# Antibody Fv variants against a DUF1330 domain-containing protein from Rhodobacterales

Target: MSYTRMNYIEYASEEIADELEKAYTVNGPRNFPDALCLVFLRTGPTTASLTSVYPSKESYERATEQRKKSMKNHEGKIVSVRAEEGIASTFVIKQE

Starting Fv (heavy chain H: and light chain L:, each numbered sequentially): VH: EVQLQQSGAELVKAGASVKLSCPASGLSFTSHRSHWVKQRPEQGLEWIGRINLLFGSSKFDPKFQGKATITADTSSNTAYLQLSSLTSEDTAVYYCARELLAGFAYWGQGTTLTVSS VL: DIQMTQSSSSFSVSLGDRVTITCKATEDVSFLLAWYQQKPGSAPRLLISGASNLATGVPSRFSGSGSGKDYTLSITSLQTEDVATYYCQQDRKLPFTFGGGTKLEIK

The two are predicted to dock like this:
Amino acid sequence: MSYTRMNYIEYASEEIADELEKAYTVNGPRNFPDALCLVFLRTGPTTASLTSVYPSKESYERATEQRKKSMKNHEGKIVSVRAEEGIASTFVIKQE
Amino acid sequence: EVQLQQSGAELVKAGASVKLSCPASGLSFTSHRSHWVKQRPEQGLEWIGRINLLFGSSKFDPKFQGKATITADTSSNTAYLQLSSLTSEDTAVYYCARELLAGFAYWGQGTTLTVSS
Amino acid sequence: DIQMTQSSSSFSVSLGDRVTITCKATEDVSFLLAWYQQKPGSAPRLLISGASNLATGVPSRFSGSGSGKDYTLSITSLQTEDVATYYCQQDRKLPFTFGGGTKLEIK
Repeated sequence: MSYTRMNYIEYASEEIADELEKAYTVNGPRNFPDALCLVFLRTGPTTASLTSVYPSKESYERATEQRKKSMKNHEGKIVSVRAEEGIASTFVIKQE
Repeated sequence: EVQLQQSGAELVKAGASVKLSCPASGLSFTSHRSHWVKQRPEQGLEWIGRINLLFGSSKFDPKFQGKATITADTSSNTAYLQLSSLTSEDTAVYYCARELLAGFAYWGQGTTLTVSS
Repeated sequence: DIQMTQSSSSFSVSLGDRVTITCKATEDVSFLLAWYQQKPGSAPRLLISGASNLATGVPSRFSGSGSGKDYTLSITSLQTEDVATYYCQQDRKLPFTFGGGTKLEIK
């Protein structure tokens, strides 16, 4: 069953939010290759919501060290993070 | 289709100011950062600064602090570059560009500024 | 500020050649590296973003690679329309900065 993580992030400045949004767009897929879906939503000048979906809890757990490394690499740039995780009770991608 | 149609060439006396415009059409809603780039004759590209069209904030290369001002009018989808206290060092082609996720995906045709004594 | 260095200001090349242009940053730019093509009298054109992502409409003979501080633009099977000046740019940190440019000339 799909496993989801949601991060709610406040950045130290708008410039940092812009920088890290771009970095995630470029490097997120490379850094989290097992994710089925990566979503970066800018919610304000200094805030964002990041959602990732994995095919299983096991695949999500294999990414733990990369998540820790990414947070450490952004030390001093992120003011706060609130994270939630769990089984995705609904996850549907419709084809056109 | 995205188009950035920059204002026409300018011939301006040293000591004056000039305001260049960059109206855009066909913009993606993800292209929120408008940039200005300077290119002097026989020189490379030099980033001046940018404005974030969603939030109205601007940032500049320190070399252009006090020289350049970047503003925007969101109702007309137009970015502006104002250059003050013009000197011969300001004679250049000025490009506007729009950032799309990563990289400057859309460029205007350039505006030639000539500063005369 | 992050400075960008392109090792050569010009290359003499032959049609059909494989051409490699290098770009070095003074700091790690973490793949936040773009390549632009500029022909005389024209605006720059985005070729590559994110070190390796080909921009829309750019021929597949162009490719980008690299990591950290060192990045490369490759052109396979060089064609006459590829004669231009090529700039790298880091877009990781403000102020964004360009390399000095590399001009390709047909010999």

All structures and binding effects are model predictions and may differ from what experiments would show.

## H: alanine 102 to valine

H:Ala102, in CDR-H3, grazed target Val26 (target residues carry no prefix). Taken on its own, the swap to valine appeared neutral for predicted binding. Valine packed against Val26, but the starting design remained the current lead.

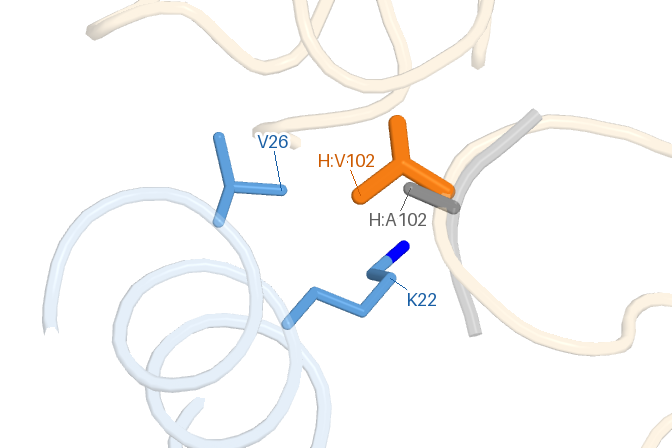
H: alanine 102 to valine near Lys22 and Val26, with the old side chain gray, the new one orange and target residues blue. Here and below, any dashes link polar atoms that lie close in one sampled model; only those that persist from model to model count as bonds in the text.

## L: leucine 94 to aspartate

L:Leu94, in CDR-L3, rested against Glu15. Predicted engagement by the aspartate variant persisted unchanged. The new carboxylate lay near that of Glu15, yet this apparent clash of charges was tolerated.

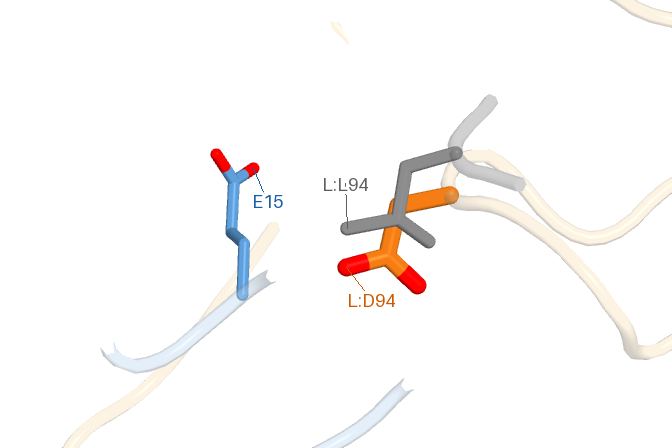
L: leucine 94 to aspartate, with Glu15.

## L: leucine 32 to valine

L:Leu32, in CDR-L1, packed against Lys22, Ala23 and Val26. Carrying valine, the binder was predicted to attach more firmly and became the current lead. Valine kept Lys22 and Val26 but gave up Ala23; the shorter side chain may have fitted the helix surface more comfortably.

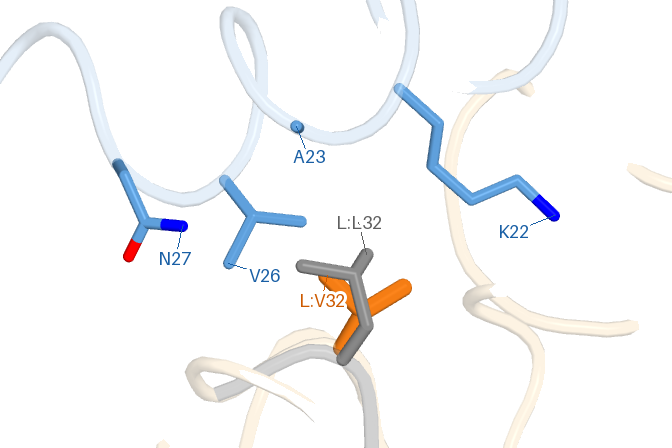
L: leucine 32 to valine, with Lys22, Ala23, Val26 and Asn27.

## L: asparagine 53 to arginine

L:Asn53, in CDR-L2, had no lasting target contact. With arginine, modelled binding held steady against the current lead. Arginine likewise found no partner, which probably explained the indifference.

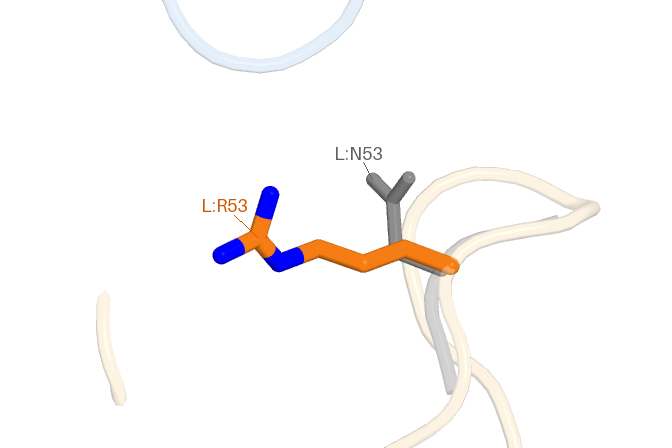
L: asparagine 53 to arginine, with no target residue close enough to draw.

## L: leucine 94 to tyrosine

L:Leu94 had Glu15 as its packing partner. By itself, the swap to tyrosine appeared to favor predicted binding and was carried forward. Tyrosine lay across Glu15, Asp18 and Glu19, hydrogen-bonding to Asp18 and, through a backbone interaction, to Glu19. A broad ring with a polar tip plausibly suited this acidic patch. Nearby, H:Arg50 gained a salt bridge to Glu14, while H:Lys59 traded its bridge to Glu15 for packing.

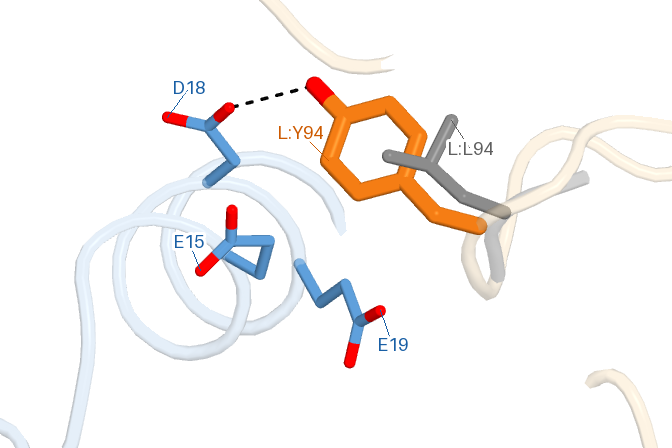
L: leucine 94 to tyrosine, with Glu15, Asp18 and Glu19.

## H: serine 57 to alanine, H: lysine 59 to aspartate, L: tyrosine 94 to phenylalanine

In CDR-H2, H:Ser57 hydrogen-bonded to Glu14 and H:Lys59 leaned on Glu15; L:Tyr94 spanned the acidic patch. Predicted engagement by the triple variant waned sharply. The hydrogen bonds from position H:57 to Glu14 and from L:94 to Asp18 disappeared, and H:Asp59 faced Glu15 and Asp18. Lost bonds and repulsion could both have contributed, but the swaps were not separated.

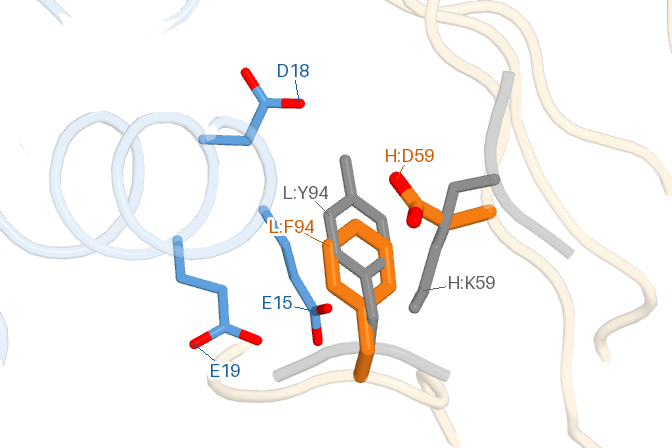
L: tyrosine 94 to phenylalanine and H: lysine 59 to aspartate, with Glu15, Asp18 and Glu19.

## L: serine 30 to alanine

L:Ser30, in CDR-L1, made a backbone hydrogen bond with Asn27. Carrying alanine, the binder was expected to attach with equal firmness. The bond survived, suggesting that the hydroxyl was dispensable.

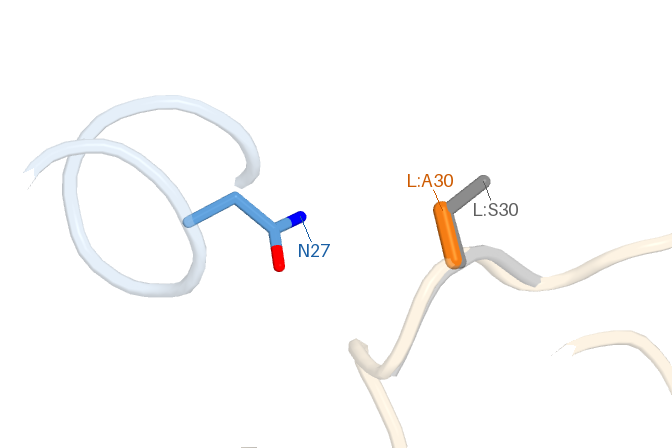
L: serine 30 to alanine, with Asn27.

## H: serine 57 to aspartate

H:Ser57 was hydrogen-bonded to Glu14. With aspartate, computed binding deteriorated relative to the current lead. The residue still touched Glu14, but the hydrogen bond had given way to neighboring negative charges, a likely source of the penalty.

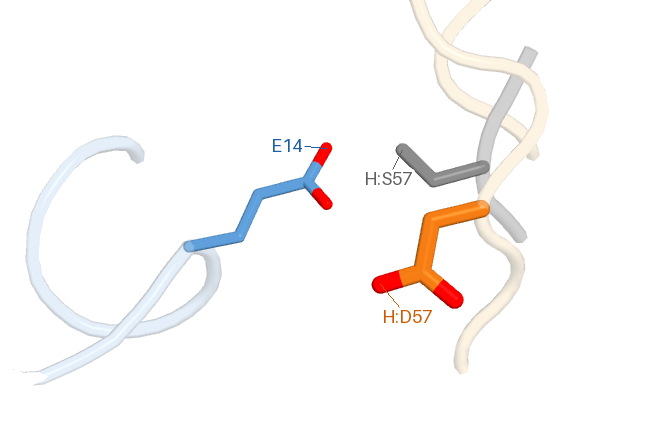
H: serine 57 to aspartate, with Glu14.

## L: serine 30 to proline

L:Ser30 linked its loop to Asn27 through the backbone. Alone, the swap to proline appeared to disfavor predicted binding strongly. That link vanished, L:Phe31 shifted from Arg30 to Ala23 and Val26, and L:Val32 lost Val26. Unlike serine and alanine, proline lacks an amide hydrogen and constrains the backbone, which probably disturbed the loop's seating.

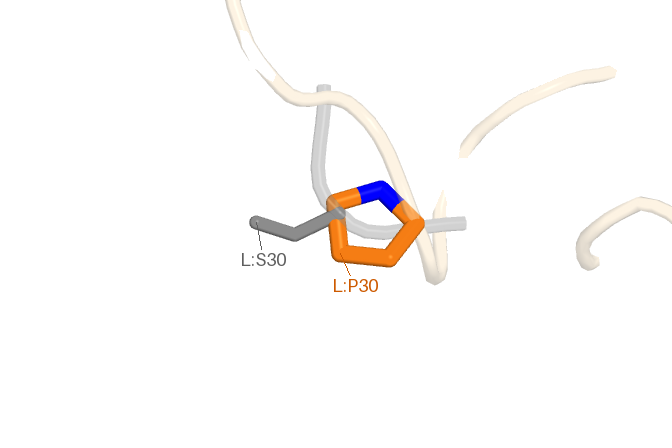
L: serine 30 to proline, with the old binder laid onto the new pose and no target residue close enough to draw.

## L: phenylalanine 31 to asparagine

L:Phe31, in CDR-L1, packed against Arg30. Modelled engagement by the asparagine variant was essentially unchanged. A new hydrogen bond to Asn27 may have offset the lost packing.

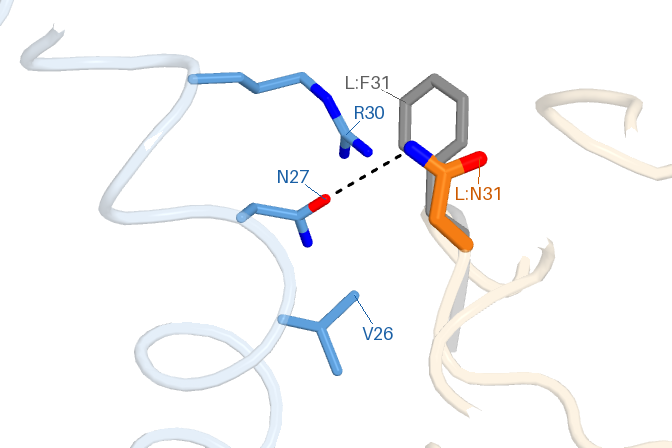
L: phenylalanine 31 to asparagine, with Val26, Asn27 and Arg30.

## H: arginine 50 to glutamate, H: alanine 102 to aspartate, L: valine 32 to threonine

H:Arg50, in CDR-H2, formed salt bridges with Glu14 and Asp18. H:Ala102 brushed Lys22 and Val26, against which L:Val32 packed. Carrying all three swaps, the binder was predicted to attach far less firmly. No reliable pose emerged, so new contacts could not be assigned. Charge reversal beside acidic residues and added polarity near Val26 were both possible causes.

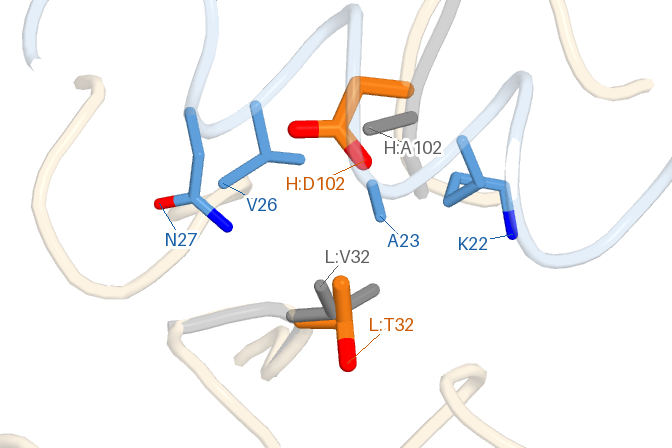
L: valine 32 to threonine and H: alanine 102 to aspartate, laid onto the earlier pose, with Lys22, Ala23, Val26 and Asn27.

## H: arginine 50 to asparagine, L: glycine 50 to leucine, L: tyrosine 94 to asparagine

H:Arg50 paired with Glu14 and Asp18, L:Gly50 in CDR-L2 skimmed Val26, and L:Tyr94 covered the acidic patch. With these swaps, predicted binding fell far below that of the current lead. H:Asn50 had no stable contact and L:Asn94 retained only Glu15. L:Leu50 packed against Thr25 and Val26, perhaps crowding CDR-L1, which lost its Asn27 bond. No single swap could be blamed.

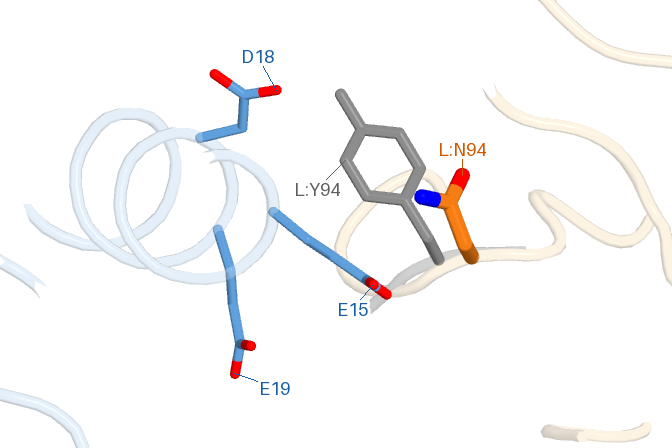
L: tyrosine 94 to asparagine, with Glu15, Asp18 and Glu19.

## H: arginine 50 to proline, H: phenylalanine 55 to tyrosine, L: phenylalanine 96 to tyrosine

H:Arg50 bridged Glu14 and Asp18, H:Phe55 in CDR-H2 lay against Arg42, Gly44 and Pro45, and L:Phe96 in CDR-L3 grazed Lys22. Taken together, the swaps appeared neutral for modelled binding. H:Pro50 lost both bridges and H:Tyr55 lost Arg42, while L:Tyr96 hydrogen-bonded to Lys22. That bond may have compensated; at least in this combination, H:Arg50 was not essential.

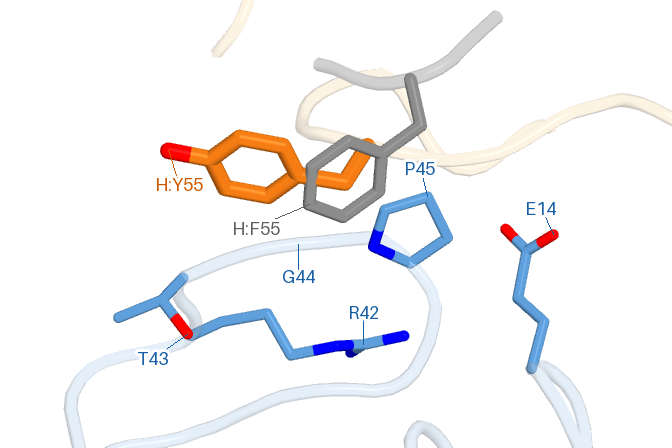
H: phenylalanine 55 to tyrosine, with Glu14, Arg42, Thr43, Gly44 and Pro45.

## H: leucine 101 to glycine, L: arginine 92 to leucine, L: lysine 93 to threonine

H:Leu101, in CDR-H3, lightly touched Lys22 and Thr25. In CDR-L3, L:Arg92 sat near the similarly charged Lys77 and L:Lys93 packed against Glu19. Predicted engagement intensified, and this variant became the current lead. L:Leu92 packed against Glu19 and Ala23, whereas H:Gly101 and L:Thr93 made only marginal contact and L:Tyr94 released Glu19. Replacing repulsion with nonpolar packing offered a plausible explanation, although no swap was tested alone.

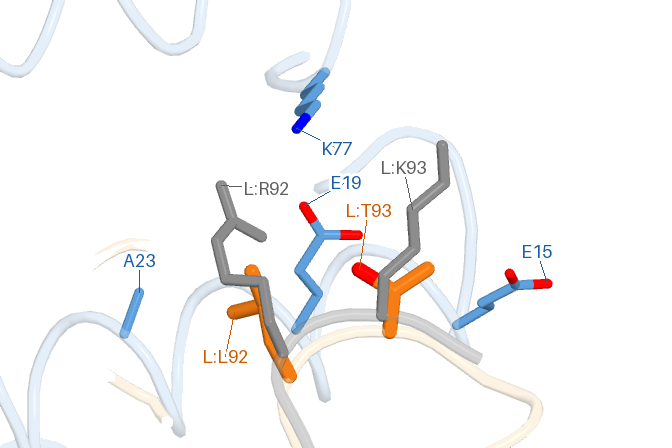
L: arginine 92 to leucine and L: lysine 93 to threonine, with Glu15, Glu19, Ala23 and Lys77.

## H: glycine 101 to arginine

H:Gly101 lay at the edge of contact with Lys22 and Thr25. Carrying arginine, the binder was predicted to hold about as firmly. Contact remained marginal, so side-chain size probably mattered little here.

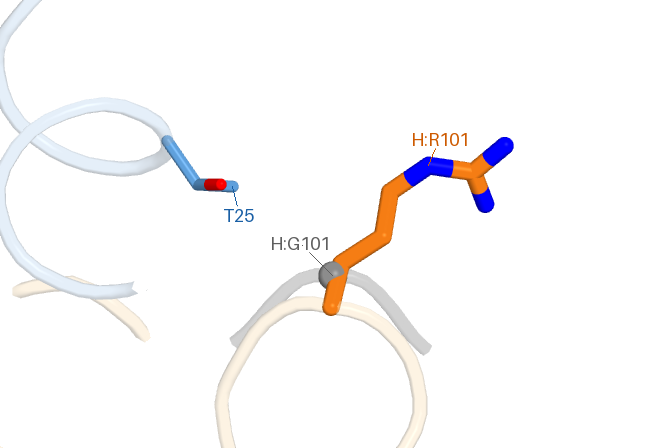
H: glycine 101 to arginine, with Thr25.

## L: phenylalanine 31 to tyrosine

L:Phe31 rested on Arg30. With tyrosine, computed binding stayed level with the current lead. The ring kept that contact, and the hydroxyl apparently added nothing.

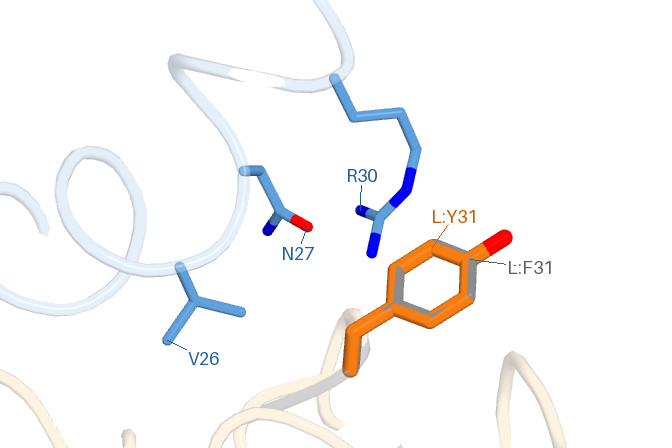
L: phenylalanine 31 to tyrosine, with Val26, Asn27 and Arg30.

## L: threonine 93 to arginine

L:Thr93 only brushed Glu19. On its own, the swap to arginine appeared to leave predicted binding unchanged. Arginine formed a salt bridge with Glu19 but also approached Lys77, so attraction and repulsion may have cancelled.

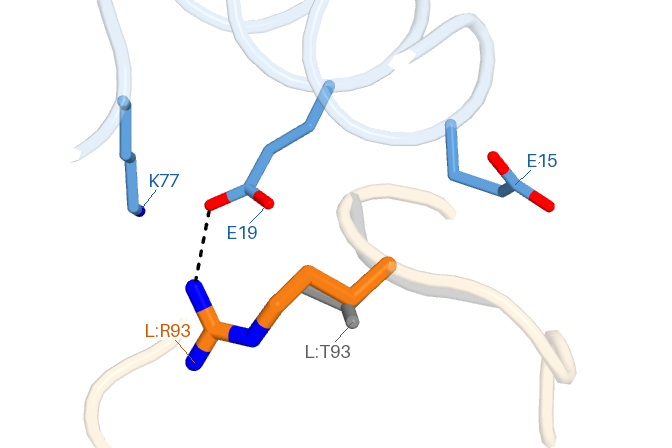
L: threonine 93 to arginine, with Glu15, Glu19 and Lys77.

## The final design and the target's preferences

The best design carried H:Gly101, L:Val32, L:Leu92, L:Thr93 and L:Tyr94. It had a confidently modelled interface and was predicted to bind far better than the starting Fv.

Final sequence: VH: EVQLQQSGAELVKAGASVKLSCPASGLSFTSHRSHWVKQRPEQGLEWIGRINLLFGSSKFDPKFQGKATITADTSSNTAYLQLSSLTSEDTAVYYCARELGAGFAYWGQGTTLTVSS VL: DIQMTQSSSSFSVSLGDRVTITCKATEDVSFVLAWYQQKPGSAPRLLISGASNLATGVPSRFSGSGSGKDYTLSITSLQTEDVATYYCQQDLTYPFTFGGGTKLEIK

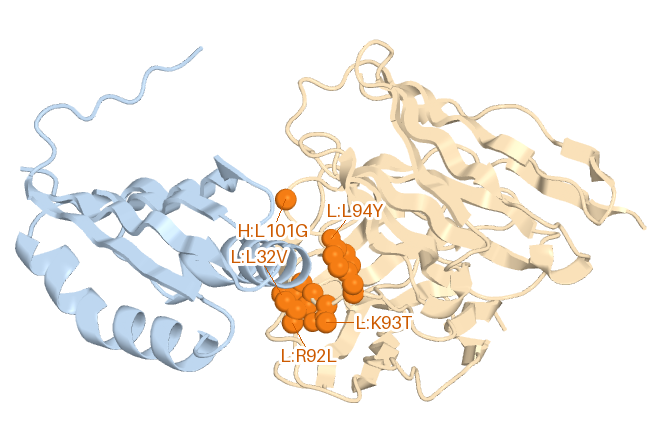
The final complex, with the target pale blue, the binder pale orange and side chains differing from the start as orange spheres.

The interface centered on the target's helical surface from Glu14 to Arg30. At its acidic end, the predictions favored a hydrogen-bonding aromatic at L:94 over Glu15 and Asp18, and serine over aspartate at H:57 beside Glu14. H:Arg33 formed salt bridges with Asp18 and Glu21, and H:Arg50 with Glu14 and Asp18, while H:Glu99 and L:Asp91 paired with Lys22. H:Phe55 covered Arg42, Gly44 and Pro45. Of these five residues, none was varied alone.

Further along, the predictions favored compact nonpolar packing at L:32 against Lys22 and Val26 and, within a combined change, leucine at L:92 against Glu19 and Ala23. Position L:30 appeared to need a backbone able to bond with Asn27, whereas L:31 and H:101 accepted varied side chains. The predictions argued against proline at L:30 and against adding acidic residues to CDR-H2, clearly at H:57 and tentatively at H:50 and H:59.